Our starting design is a nanobody that sits against a largely helical patch of a plasmid maintenance system killer protein from an unclassified Aureimonas.

The target: MDIASIRHKALQDFAQTGRSKGLPGNLVGRLRNMLAYLNAIVTTEELKLPPNFGAHQLGGDRAGIWSLTLTKNWRMTFCINEALEIEDLDLEDYH

The starting nanobody: DVQLQASGGGSVQAGGSLRLSCVASQNISDFDALGWYRQVPGSQRERVALILNDLILYAGSVEGRFTISRDNAKNSIYLQMNNLKPEDSAVYYCRAQSLRGYWGQGTQVTVSS

This is the structural model for those sequences.
């Protein structure tokens, strides 16, 4: 699934260059695996296949936004558009 | 950069078998995802099979008939295709994915009835 936009600047640099400056060091390996998976799938339903991703859509004011679990305190969030592209990919601290 | 060389395509009768091979120019252990995709002209590319670390995924249409595998010593990814059907006819592409994705050149599979 194409990643059309990345909101988090350090995550954008990581996806483009492999440089992990500005990212929590303990997340780098999992972020790389998640990014690889997101690029490899072709349907929205495939988001739920990895058991450890905790993939679900948010509710309320954020309805329709997808959330993947990095750790207890960190989430990867994004939208999927009608062309099945990932938009507004972000890294969120849920402290 | 990483190069992927796909081979093993050809023409086969329905019910037959083929084995696709894809050789990478670097260690395939360096990638997070390894996969096979297929495309019929005018359609979107379909994920056929994927290895993500210890997880293996298949498209529902090929499950039980196709087997993806890897040989790290040979830097190779394989697709064993059994009980082939005419609807399996497509160009097959291998892919290696880390932060960047690399595609092999396509190999044509044609299944006649």
């Amino acid at each position: 699934m194409d990643i059309a936009s990345i909101r988090h600047k350090a995550l954008q640099d990581f996806a483009q260059t492999g440089r992990s400056k500005g990212l929590p060091g303990n997340l780098v390996g999992r972020l790389r695996n998640m990014l690889a998976y997101l690029n490899a799938i072709v349907t929205t339903e495939e988001l739920k296949l990895p058991p450890n991703f905790g993939a679900h859509q948010l509710g309320g004011d954020r309805a329709g936004i997808w959330s993947l679990t990095l750790t207890k305190n960190w989430r990867m969030t994004f939208c999927i558009n009608e062309a099945l592209e990932i938009e507004d990919l972000d890294l969120e601290d849920y402290h | 950069d990483v190069q992927l060389q796909a081979s093993g395509g050809g023409s086969v009768q329905a019910g037959g078998s083929l084995r696709l091979s894809c050789v990478a120019s670097q260690n395939i252990s360096d990638f997070d995802a390894l996969g096979w995709y297929r495309q019929v002209p005018g359609s979107q590319r379909e994920r056929v099979a994927l290895i993500l670390n210890d997880l293996i995924l298949y498209a529902g249409s090929v499950e039980g008939r196709f087997t993806i595998s890897r040989d790290n010593a040979k830097n190779s990814i394989y697709l064993q295709m059994n009980n082939l059907k005419p609807e399996d006819s497509a160009v097959y592409y291998c892919r290696a994915q880390s932060l960047r994705g690399y595609w092999g050149q396509g190999t044509q599979v044609t299944v006649s009835s």

Every structure and outcome here comes from computation, with no binding measurements involved. Residues are numbered sequentially along each chain, not by an antibody scheme.

The binder's CDR2 lays its leucines over target Y37, A40, L49 and P50. CDR1 meets target R32 and A36, while CDR3 reaches target F14, A36 and N39. The framework joins in too: binder R47 forms a salt bridge with target E46, and the binder's own Y37 hydrogen-bonds to the backbone of target A40.

## Variant 1: L55->I

Let's begin in CDR2, where binder L55 rests on target P50. Changing it to isoleucine is predicted to impair binding. I55 only grazes the proline, probably because branching nearer the backbone leaves less bulk where the ring lies. We keep leucine.

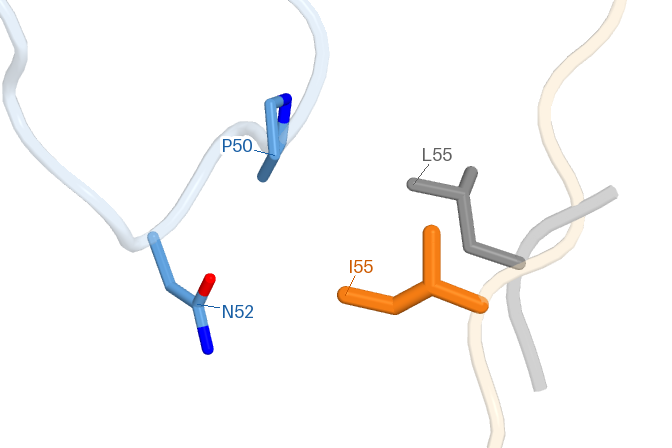
L55->I beside target P50 and N52, with the old side chain gray, the new one orange and target residues blue. The close-ups each come from a single predicted structure, whose polar contacts are dashed; the text counts only contacts that most of the models share.

## Variant 2: L52->K

In the same loop, binder L52 leans against target Y37. Put lysine there, and we get a large predicted loss. The calculation cannot place this variant reliably, so there are no contacts to inspect. A plausible explanation is the cost of burying a charge in a hydrophobic patch.

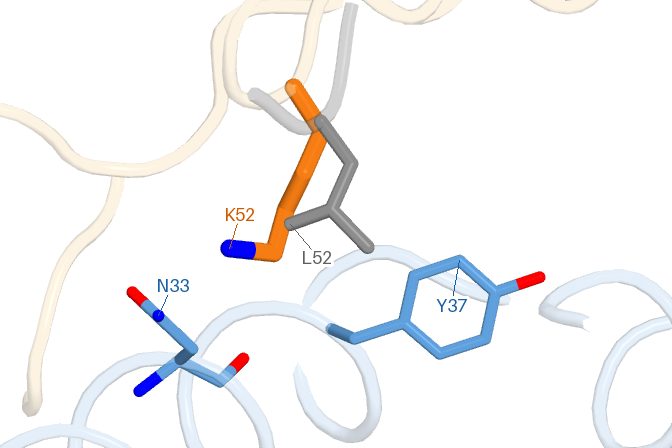
L52->K, shown with target N33 and Y37.

## Variant 3: S98->K

Over in CDR3, binder S98 just brushes target A36. Lysine here is disfavored by the calculation. It makes the same faint contact, and binder Q97 even gains a hydrogen bond to the backbone of target A36. The contacts don't explain this loss.

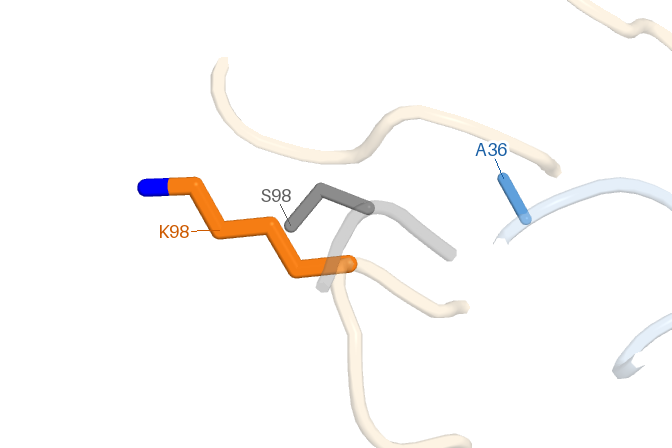
S98->K next to target A36.

## Variant 4: D32->Y/L50->F/N53->S

Now several mutations come together. In CDR1, binder D32 touches target R32 and A36. In CDR2, L50 covers target Y37 and A40, and binder N53 hydrogen-bonds to target N33. The combination is predicted to destabilize the complex severely, and no dependable arrangement emerges. The rings may crowd the interface, or serine may fall short of the hydrogen bond; we can't separate these effects.

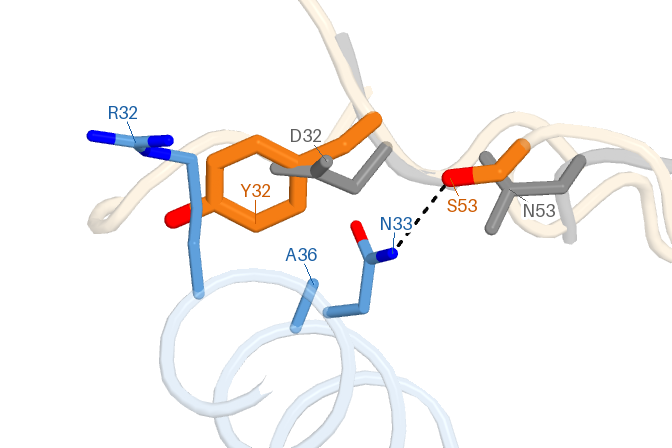
D32->Y and N53->S with target R32, N33 and A36.

## Variant 5: L55->Y

Back to binder L55 and its contact with target P50, this time with tyrosine. The result is a predicted loss. The ring settles on target P51 instead. Taken with the isoleucine result, this suggests that leucine has a suitable shape for reaching target P50.

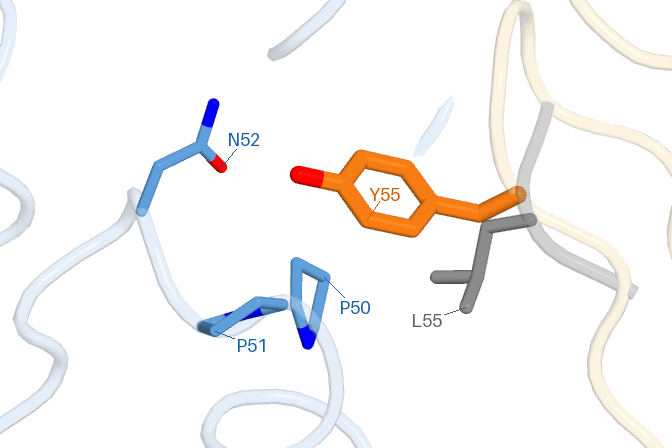
L55->Y alongside target P50, P51 and N52.

## Variant 6: D30->N/D32->Q/R100->K

Of these binder residues, only D32 has steady partners, target R32 and A36; binder D30 in CDR1 and R100 in CDR3 have none. The set is predicted to improve binding, and we carry it forward as the best design so far.

Q32 keeps the old contacts and adds target N33. Binder N30 stays clear, K100 skims target Q16, and binder L99 picks up target L35. Glutamine's longer reach may help, but no mutation can take the credit alone.

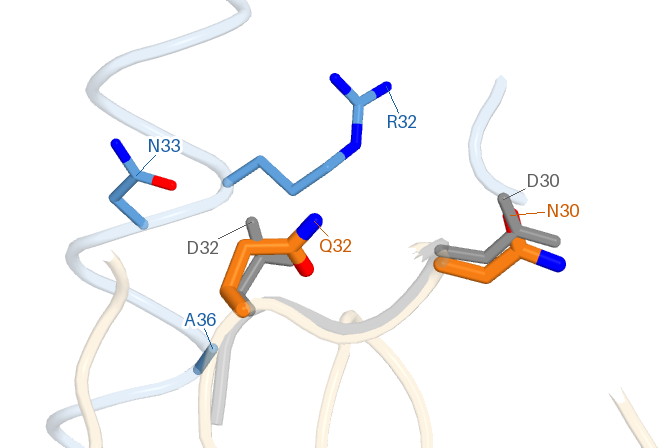
D32->Q and D30->N with target R32, N33 and A36.

## Variant 7: Q32->S/L57->V/Q97->N

Each side chain here gets shorter. Binder Q32 touches target R32, N33 and A36; L57, in CDR2, touches target Y37 and L49; and Q97, in CDR3, touches target A36 and N39. The calculation strongly disfavors the variant.

S32 is left with a hydrogen bond to target N33, the valine lets go of target Y37, and the asparagine trades target N39 for A40. Thinner packing overall is the likely cost.

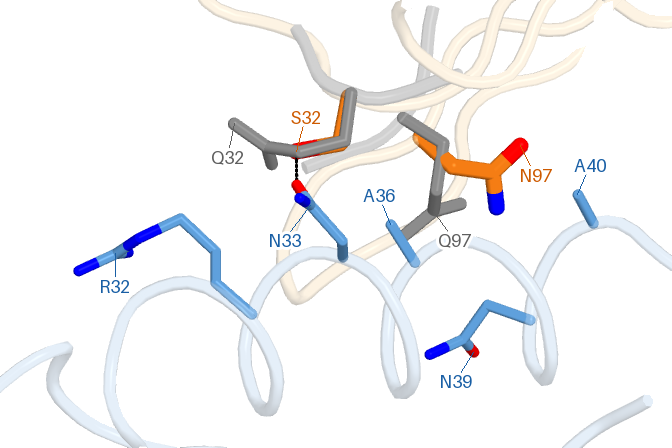
Q32->S and Q97->N among target R32, N33, A36, N39 and A40.

## Variant 8: L57->Y/S98->P/L99->D

Binder L57 lies on target Y37 and L49, binder S98 grazes target A36, and L99, in CDR3, nestles against target F14, R32 and L35. Mutating them together is predicted to impair binding greatly. No trustworthy placement results. Aspartate in a mostly hydrophobic site is one suspect, though proline could distort the loop and tyrosine could be too bulky.

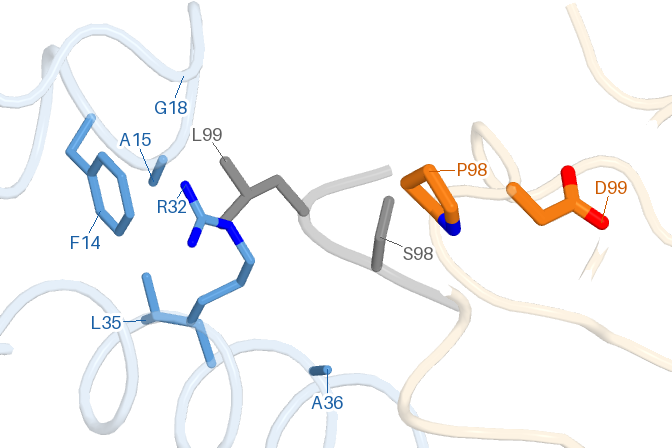
L99->D and S98->P, laid onto the earlier design's pose, near target F14, R32, L35 and A36.

## Variant 9: L52->Y/L57->I/S98->L

Binder L52 and L57 share target Y37, with the latter also reaching target L49, and binder S98 lightly touches target A36. With these mutations, predicted binding is essentially unchanged, and we don't carry them forward.

Y52 spreads over target N33, Y37 and F53 and hydrogen-bonds to that asparagine's backbone. Binder I57 exchanges target Y37 for E46, while L98 adds nothing. Elsewhere, binder R47 replaces binder Y37 in bonding to the backbone of target A40. Gains and losses seem to cancel.

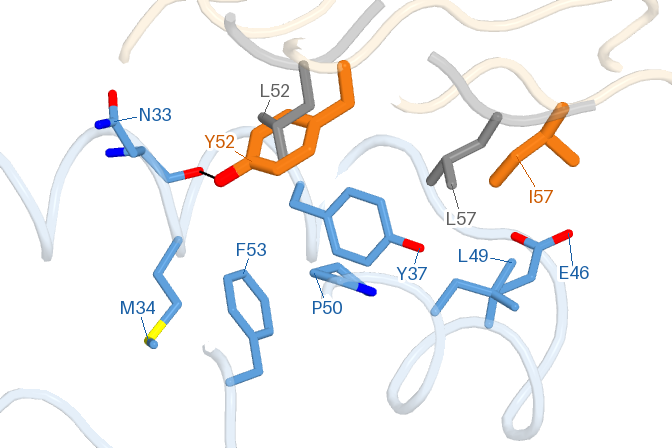
L52->Y and L57->I with target N33, Y37, E46, L49 and F53.

## Variant 10: L99->V

What about trimming binder L99, which meets target F14, R32 and L35, to valine? That alone is predicted to destabilize the complex substantially. V99 touches target F14 and A15 but no longer packs against R32 or L35. Being hydrophobic is apparently not enough; the site seems to need leucine's reach.

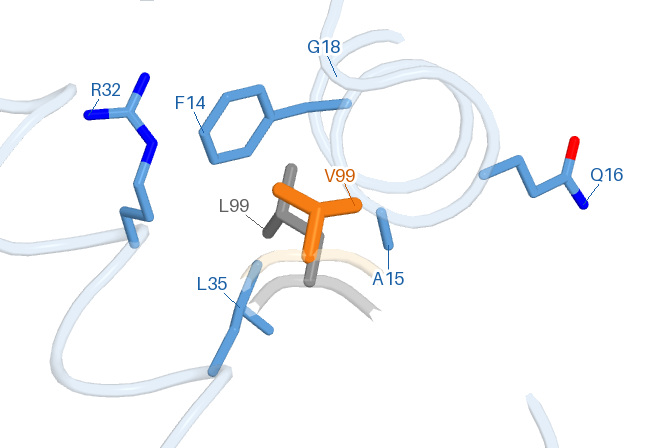
L99->V near target F14, A15, R32 and L35.

## Variant 11: L57->M

Here binder L57, seated on target Y37 and L49, becomes methionine. We see a large predicted gain, and M57 joins the best design so far. It holds both partners and extends to target P50, although binder Q32 slips off target A36. The flexible, unbranched chain probably follows this hydrophobic surface more closely.

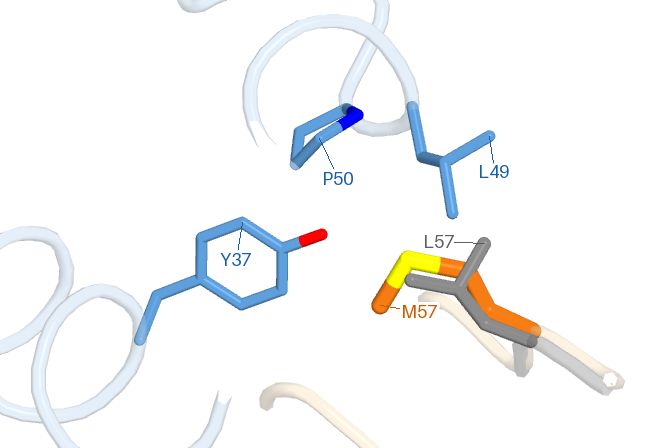
L57->M against target Y37, L49 and P50.

## Variant 12: L52->F/S98->A/L99->N

Going in, binder L52 contacts target Y37, binder S98 skims target R32 and A36, and binder L99 fits against target F14, R32 and L35. This combination is heavily disfavored by the calculation.

F52 adds target N33 and F53, and A98 remains peripheral. But N99 gives up the leucine's packing for a hydrogen bond to the backbone of target F14, and binder M57 loses target P50. Given the valine result, position 99 is the leading suspect.

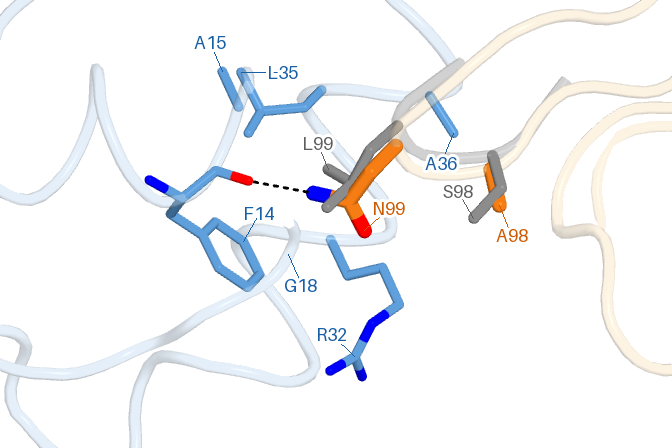
L99->N and S98->A with target F14, R32, L35 and A36.

## Variant 13: M57->F

Binder M57 spans target Y37, L49 and P50. Phenylalanine in its place is predicted to impair binding. The ring keeps those partners and binder Q32 regains target A36, but binder L55 loses target P50. Perhaps a rigid ring fits only at its neighbor's expense. Methionine stays.

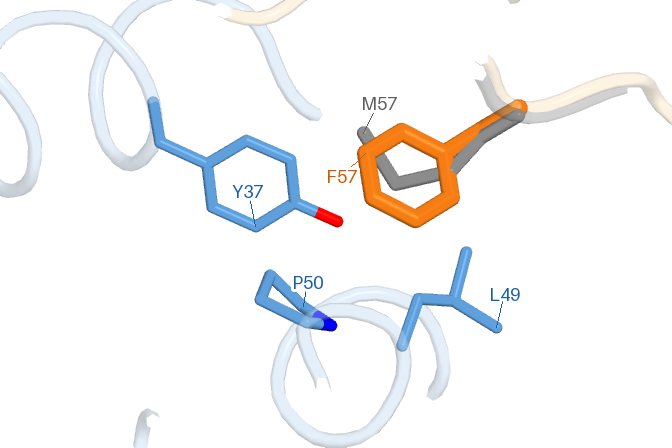
M57->F beside target Y37, L49 and P50.

## Variant 14: D54->S

Binder D54, in CDR2, has no lasting contact with the target. Swapping it for serine brings a large predicted loss. S54 has no steady partner either, but binder M57 comes off target P50 while binder Q32 recovers target A36. The aspartate may help shape the loop, though direct contacts cannot account for so large an effect.

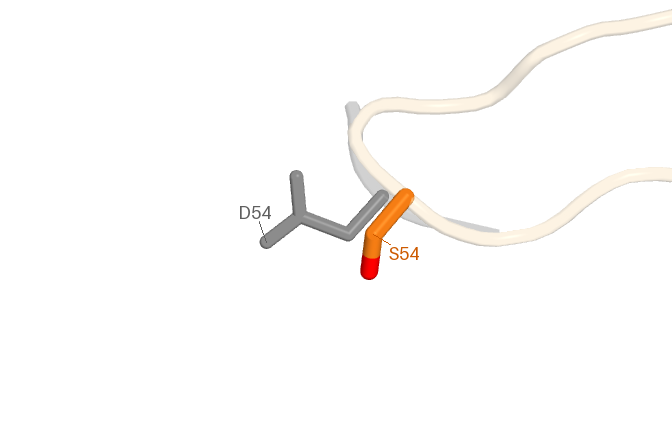
D54->S, with no target residue close enough to be drawn.

## Variant 15: Q32->N/L52->W/S98->R

At this point binder Q32 rests on target R32 and N33, binder L52 on target Y37, and binder S98 brushes target R32 and A36. The mutations are predicted to destabilize the complex sharply.

Yet N32 and W52 both hydrogen-bond to target N33, and the tryptophan also covers target Y37, P50 and F53. Against that, binder L55 and M57 lose target P50, and R98 puts a positive charge beside target R32. Crowding and repulsion plausibly outweigh the new bonds.

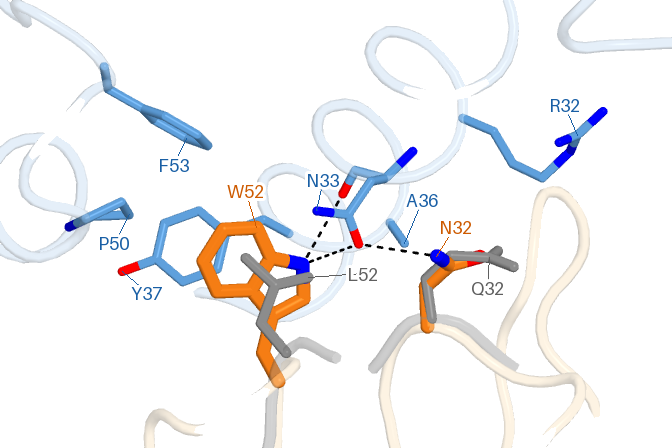
L52->W and Q32->N among target R32, N33, A36, Y37, P50 and F53.

## Variant 16: S29->T/A33->V/Q97->A

In CDR1, binder S29 has no steady partner, and binder A33 hardly reaches target A36 and A40. Binder Q97 lies against target A36 and N39. The variant is favored by the calculation, and we keep its mutations.

T29 still makes no steady contact, but V33 presses on target A36, Y37 and A40, and A97 on target A36, N39 and A40. Target E46 loses its salt bridge to binder R47 and gains a hydrogen bond from binder Y37. Compact hydrophobic groups may fit this helix face more snugly, although no mutation is tested alone.

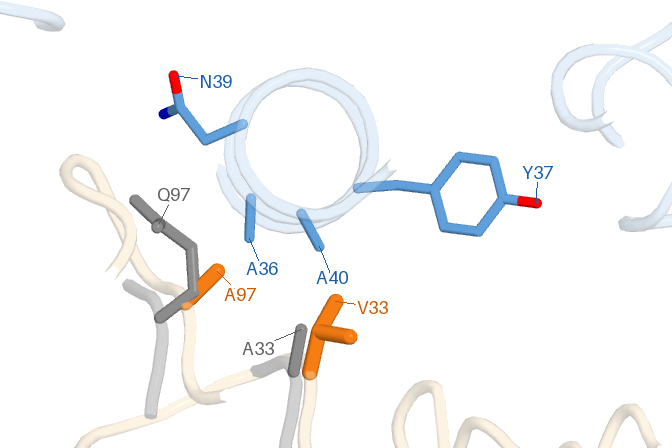
Q97->A and A33->V with target A36, Y37, N39 and A40.

## What this target wants

The best design overall carries S29->T/D30->N/D32->Q/A33->V/L57->M/Q97->A/R100->K. It shows a large predicted gain over the start, with a confidently modelled interface.

Its sequence: DVQLQASGGGSVQAGGSLRLSCVASQNITNFQVLGWYRQVPGSQRERVALILNDLIMYAGSVEGRFTISRDNAKNSIYLQMNNLKPEDSAVYYCRAASLKGYWGQGTQVTVSS

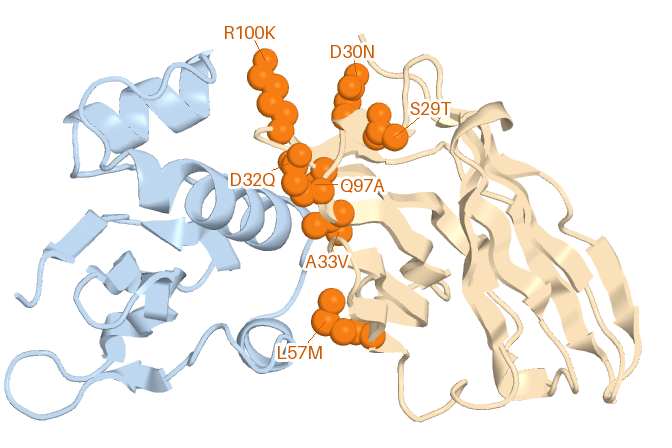
The whole final complex, target pale blue and binder pale orange, with side chains that differ from the start as orange spheres.

So what should you take away? The predictions favor hydrophobic side chains of the right shape at two sites. In CDR2, that means methionine at 57 across target Y37, L49 and P50, with leucine at 55 sharing the proline. In CDR3, it means leucine at 99 against target F14 and L35. Single mutations support each choice.

Along the target helix running through R32 to A40, the predictions favor binder Q32, V33 and A97, though that evidence comes from combinations. Hydrogen bonds complete the modelled interface: binder N53 to target N33, binder R95 to the backbone of target N39 and A40, the CDR3 backbone to target N39, and binder Y37 to target E46.

On the binder, the calculation argues against lysine at 52 or 98, shortening L99, and aromatic rings at 55 or in place of M57. It also favors keeping D54, despite its lack of a steady target contact. And whenever a larger side chain adds contacts, check what its neighbors give up, especially at target P50.